User: What is the target, and what are the starting sequences?

Model: It is a nuclear transport factor 2 family protein from Mycobacterium sp., possibly just one domain of it. The binder is a 73-residue minibinder.

Target: MSASDCEVMKEFFECFATGDIPGCMARMHDDCVLVEGEGLPHSGTFVGGEGFLQLVTKIGQIYSGAMLSEVVVYDAGEYVVARMIGTFTSRSNGLTVSQPITEHYWLTGGKVTRADVYYKDPSAFDALTADAEVSA

Starting binder: KKLTKKEKLKLLKKKLKKIKKEYKKKYKTNFFVFVLDPDGRISFYIFSKSKDSEKDLKLFQLMQKELKKVNKQ

All structures and effects on binding described here come from computational prediction, with no laboratory measurement behind them.

User: Where is the site?

Model: The binder's second strand pairs with the target strand running from Ser64 to Ser69. Around it lie target helices bearing Phe13, Phe16, Ala17 and Val56 to Gln61, a strand bearing Thr87 and Thr89, and a loop bearing Arg91.

User: The first step changes the binder's proline 38 to valine and serine 48 to threonine. What happens?

Model: The pair is predicted to improve binding and becomes the incumbent, the best design so far, on which the next step builds. Pro38 only grazes target Gln61, whereas valine rests against target Thr57, Gly60 and Gln61. Thr48 keeps serine's backbone hydrogen bond to target Leu68 and adds one to Glu70. Both new residues are beta-branched and suit strands, but their contributions cannot be separated.

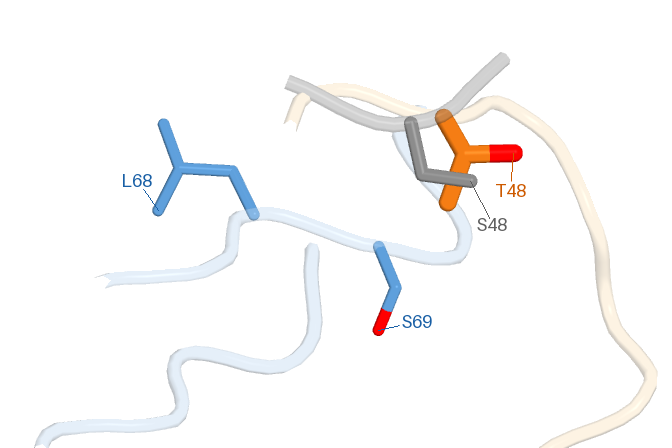
Serine 48 to threonine beside target Leu68 and Ser69, with the old side chain gray, the new one orange and target residues blue. In every panel, a dashed line is a polar contact in that particular model; only those that persist from model to model count as bonds in the text.

User: What about phenylalanine 44 to arginine?

Model: Predicted affinity falls sharply, so the incumbent stays. Phe44, in the binder's pairing strand, makes backbone hydrogen bonds with target Ser64 and Ala66 and covers Gly65. The arginine variant has no reliable placement. Glycine leaves a bare patch that a flat ring probably covers better than a flexible, charged chain.

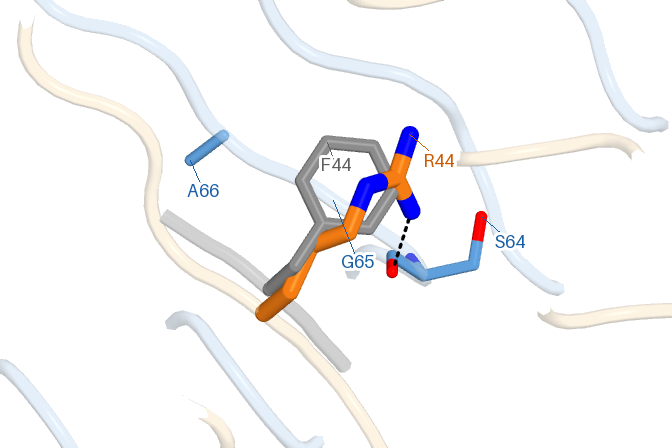
Phenylalanine 44 to arginine, with target Ser64, Gly65 and Ala66.

User: And phenylalanine 60 to leucine?

Model: It is predicted to destabilize the complex severely and is dropped. From the binder's second helix, Phe60 spans target Gly65 to Met67 and Thr87 to Thr89. With leucine, the binding arrangement becomes uncertain. Being hydrophobic seems insufficient here, perhaps because only a broad ring bridges both target strands.

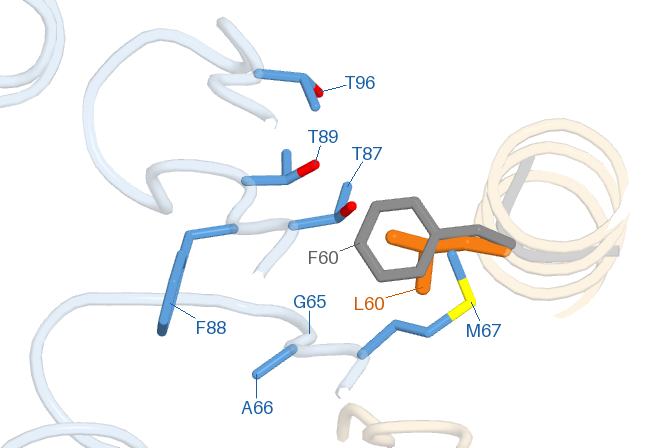
Phenylalanine 60 to leucine, overlaid on the earlier design's pose, with target Gly65 to Met67, Thr87 to Thr89 and Thr96.

User: How do arginine 41 to isoleucine and threonine 48 to serine fare together?

Model: They rank lower, and neither is kept. Isoleucine still touches target Arg91 and removes the positive charge that binder Arg41 places beside it. Ser48, however, loses the backbone bond to target Glu70. That loss may outweigh any electrostatic relief, though isoleucine could itself be at fault.

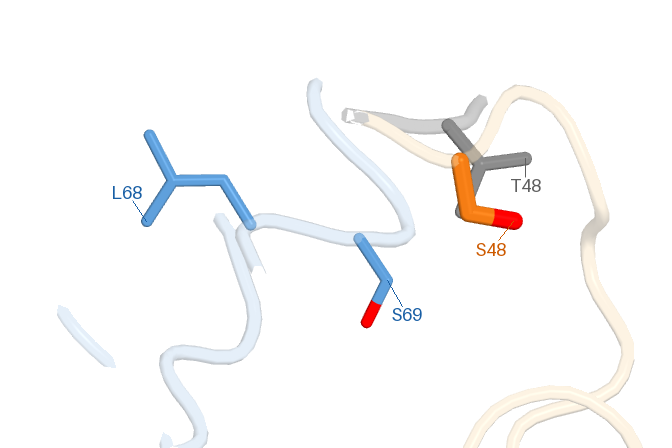
Threonine 48 to serine, with target Leu68 and Ser69.

User: What does aspartate 56 to asparagine do?

Model: Predicted affinity rises, making this the incumbent. Asp56, in the binder's second helix, lies against target Met67, and asparagine touches Ser69 as well. A neutral amide plausibly sits more comfortably than a carboxylate next to methionine and near the target's acidic Glu70.

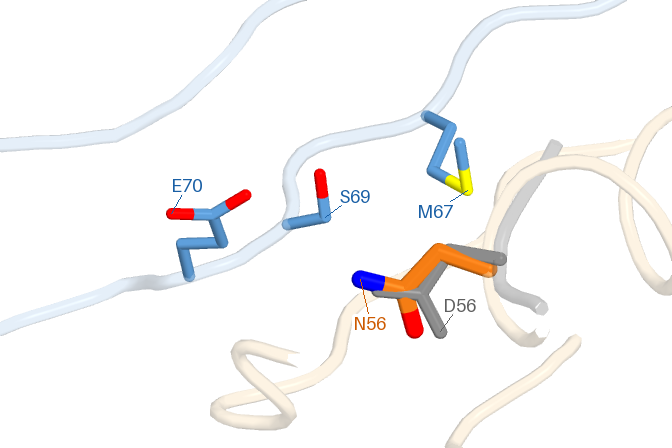
Aspartate 56 to asparagine, with target Met67, Ser69 and Glu70.

User: Next, phenylalanine 34 to leucine with arginine 41 to glutamate?

Model: The combination is predicted to impair binding and is set aside. Glu41 turns the like-charge pairing with target Arg91 into a salt bridge. In the binder's first strand, Leu34 exchanges phenylalanine's contacts with target Ala17 and Gly19 for Phe16. The smaller side chain may be the cost, but neither substitution is isolated, and a new salt bridge evidently guarantees no gain.

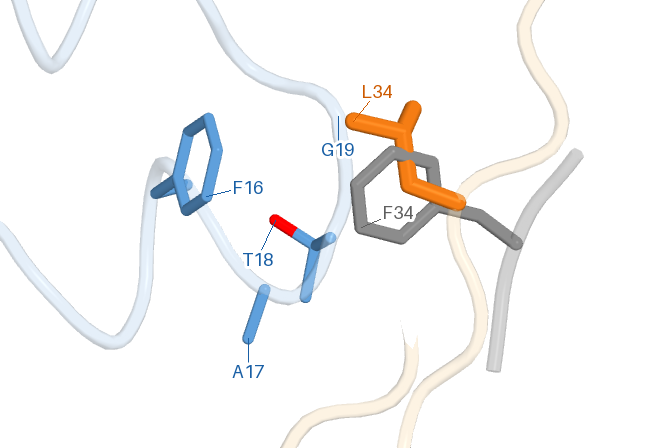
Phenylalanine 34 to leucine, with target Phe16, Ala17, Thr18 and Gly19.

User: What about phenylalanine 47 to lysine?

Model: This ranks far lower, leaving the incumbent in place. Phe47 reaches from the binder's pairing strand into a hydrophobic patch of target Phe13, Ala17, Leu68 and Val71. No dependable pose emerges with lysine, probably because burying a charge among those residues is costly.

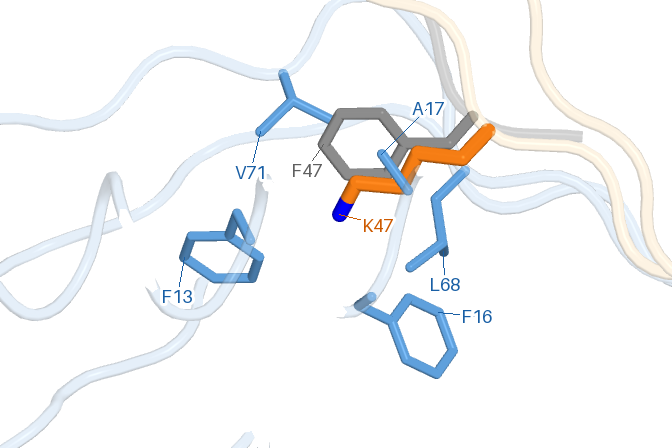
Phenylalanine 47 to lysine, with target Phe13, Phe16, Ala17, Leu68 and Val71.

User: And phenylalanine 34 to tryptophan?

Model: Tryptophan is predicted to stabilize the complex and joins the incumbent. Where phenylalanine touches target Ala17 and Gly19, the larger indole reaches Ile21 and Val56. It likely fills the hydrophobic space between these target helices more completely.

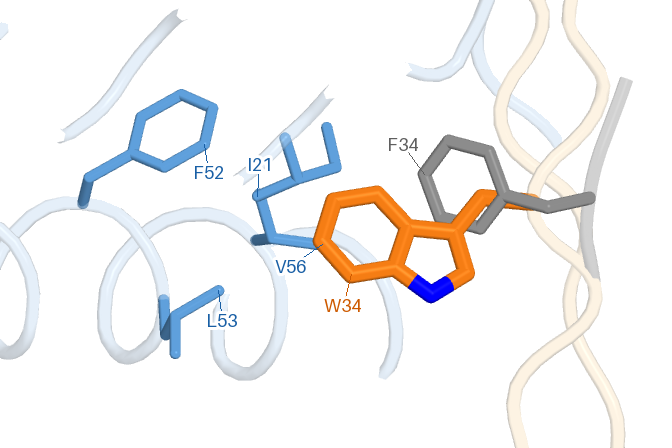
Phenylalanine 34 to tryptophan, with the old binder overlaid on the new pose, beside target Ile21, Phe52, Leu53 and Val56.

User: What comes of phenylalanine 32 to leucine plus isoleucine 46 to phenylalanine?

Model: Together they are predicted to be harmful, so both are discarded. Leu32, in the binder's first strand, keeps contact with target Ala17 but loses Gly19. Phe46 retains isoleucine's backbone bonds to target Ala66 and Leu68 and its contact with Met67. Binder Val38 also loses contact with target Gly60. The bulkier ring may shift the fit, but the contacts identify no clear cause.

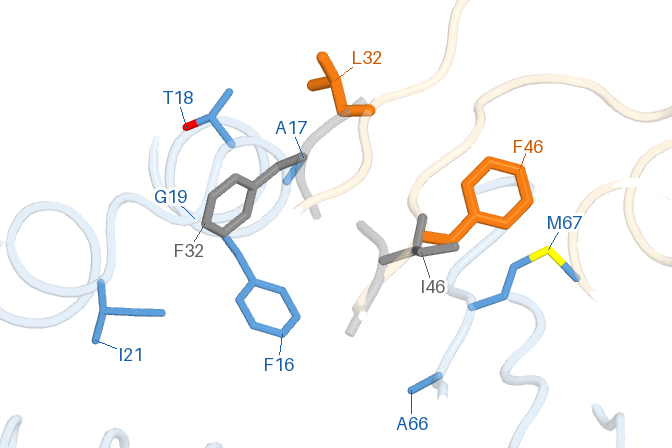
Isoleucine 46 to phenylalanine and phenylalanine 32 to leucine, with target Phe16 to Gly19, Ile21, Ala66 and Met67.

User: How about phenylalanine 47 to leucine?

Model: It is predicted to be harmless, though no improvement, and the incumbent keeps phenylalanine. Leucine gives up target Phe13 and Phe16 while holding Ala17, Leu68 and Val71. Set beside the lysine result, this suggests that hydrophobic character matters more here than a ring.

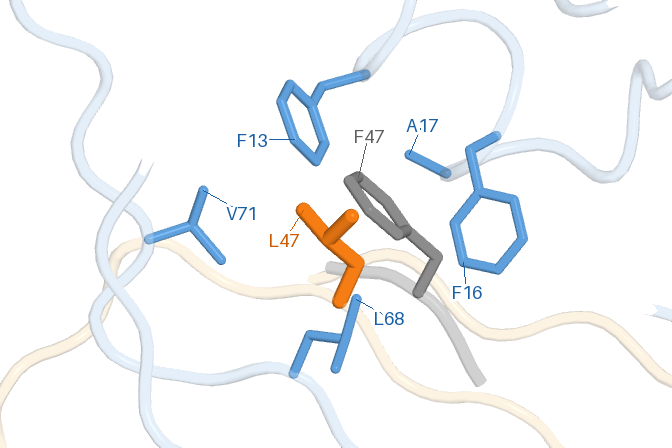
Phenylalanine 47 to leucine, with target Phe13, Phe16, Ala17, Leu68 and Val71.

User: And lysine 49 to aspartate?

Model: Predicted affinity falls, so lysine stays. From a binder loop, Lys49 forms a salt bridge with target Glu14, while aspartate finds no lasting partner. Besides losing that bridge, it brings negative charge toward target Glu14 and Glu70, which may repel it.

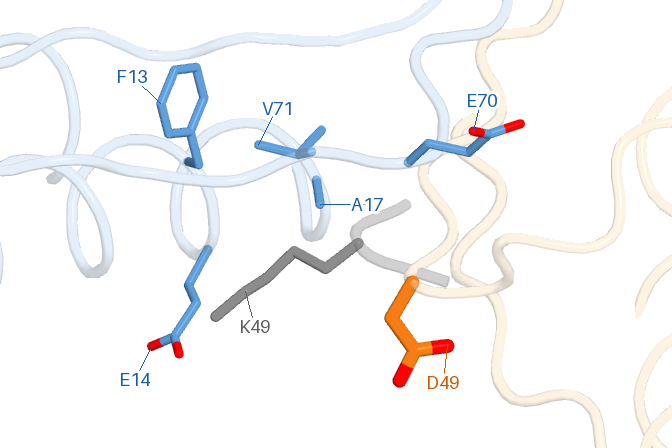
Lysine 49 to aspartate, with target Phe13, Glu14, Ala17, Glu70 and Val71.

User: What does arginine 41 to tyrosine do?

Model: Predicted binding is about unchanged, and tyrosine is not adopted. It lies against target Arg91 as arginine does, without the like charge, so removing that charge is not sufficient for a gain. Binder Lys49 also loses its salt bridge without an overall penalty, suggesting that the bridge alone does not explain the previous step.

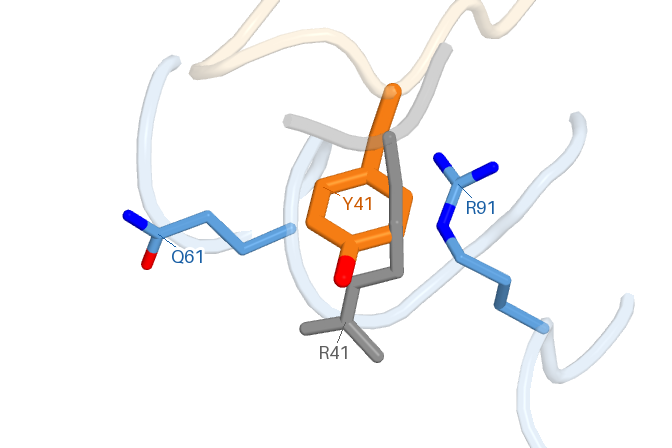
Arginine 41 to tyrosine, with target Gln61 and Arg91.

User: What about phenylalanine 32 to serine with isoleucine 46 to leucine?

Model: The pair ranks about level with the incumbent, which remains. Ser32 still touches target Ala17 but not Gly19, and Leu46 preserves the backbone bonds and the contact with target Met67. A ring at binder position 32 thus looks dispensable. That hints, without proof, that Phe46 is the problem in the earlier pair.

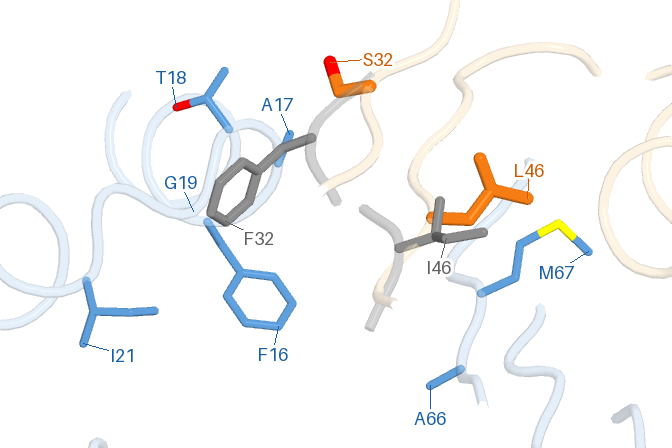
Isoleucine 46 to leucine and phenylalanine 32 to serine, with target Phe16 to Gly19, Ile21, Ala66 and Met67.

User: And phenylalanine 47 to tyrosine?

Model: Predicted affinity holds roughly steady, so phenylalanine is retained. Tyrosine keeps target Phe13, Ala17, Leu68 and Val71, losing Phe16. The patch apparently accepts a hydroxyl on an otherwise hydrophobic side chain.

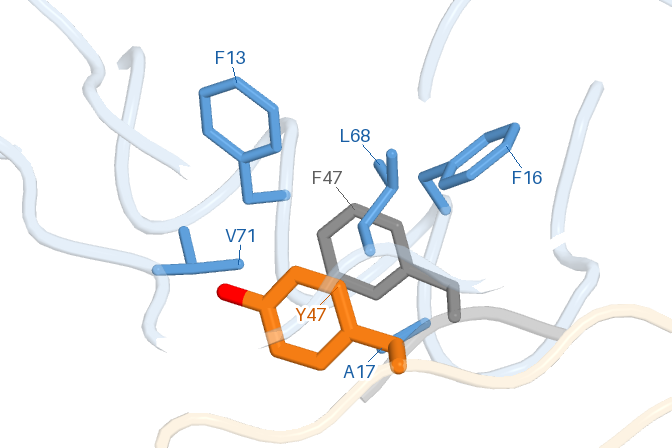
Phenylalanine 47 to tyrosine, with target Phe13, Phe16, Ala17, Leu68 and Val71.

User: How do leucine 36 to aspartate and arginine 41 to glutamine fare?

Model: They are predicted to be helpful, and both enter the incumbent. Leu36, in the binder's first strand, only brushes target Val56, and aspartate makes no persistent contact. Gln41 stays against target Arg91 without the like charge. Elsewhere, binder Trp34 gains a hydrogen bond to the backbone of target Phe16, but that also appears in variants that rank no higher. The contacts do not settle which substitution helps.

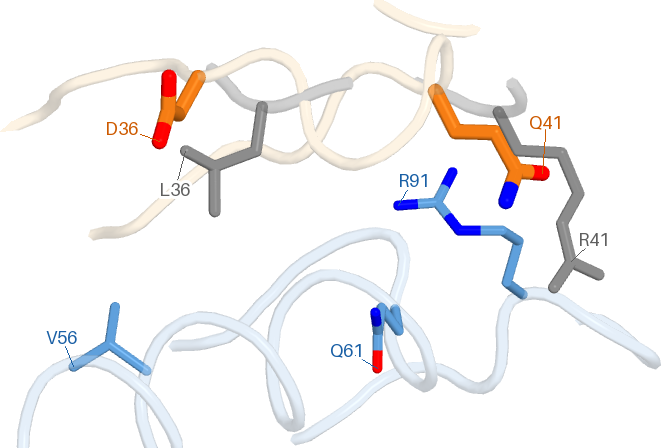
Arginine 41 to glutamine and leucine 36 to aspartate, with target Val56, Gln61 and Arg91.

User: What about methionine 63 to valine?

Model: It ranks higher and becomes the incumbent. Neither side chain, in the binder's second helix, touches the target consistently, although binder Trp34 now packs against target Phe16. Any benefit is presumably indirect, perhaps through the binder's own packing.

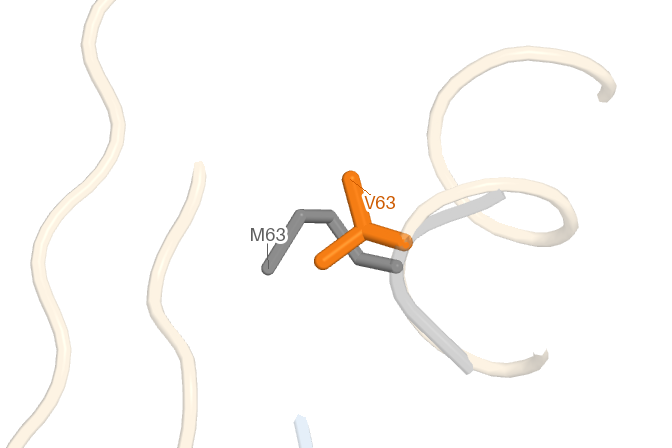
Methionine 63 to valine, with no target residue near enough to be drawn.

User: Which design is best overall?

Model: This incumbent, which carries Trp34, Asp36, Val38, Gln41, Thr48, Asn56 and Val63. It ranks far above the start, and its interface is predicted with confidence.

Final binder: KKLTKKEKLKLLKKKLKKIKKEYKKKYKTNFFVWVDDVDGQISFYIFTKSKDSEKNLKLFQLVQKELKKVNKQ

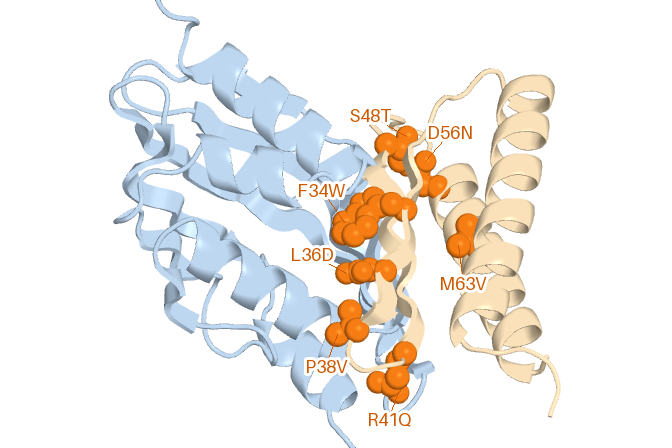
The whole final complex, with the target pale blue, the binder pale orange and side chains that differ from the start as orange spheres.

User: What does this target want from a binder?

Model: The predictions favor a strand whose backbone pairs along target Ser64 to Val71 through binder positions 44, 46 and 48, supported by hydrophobic side chains. They favor phenylalanine at binder position 44 over target Gly65, and at 60 across the target's Met67 and Thr89 strands. Binder position 47 takes phenylalanine, leucine or tyrosine against target Ala17, Leu68 and Val71, while 34 prefers tryptophan near target Phe16 and Ile21.

At the binder's edges, neutral asparagine is favored at 56. Val38, Thr48, Asp36 and Gln41 have support only as parts of pairs, and position 32 appears tolerant.

The predictions argue against positive charge at binder positions 44 and 47, shrinking 60 to leucine, and aspartate at 49 near target Glu14. More tentatively, they disfavor leucine at binder position 34 and phenylalanine at 46.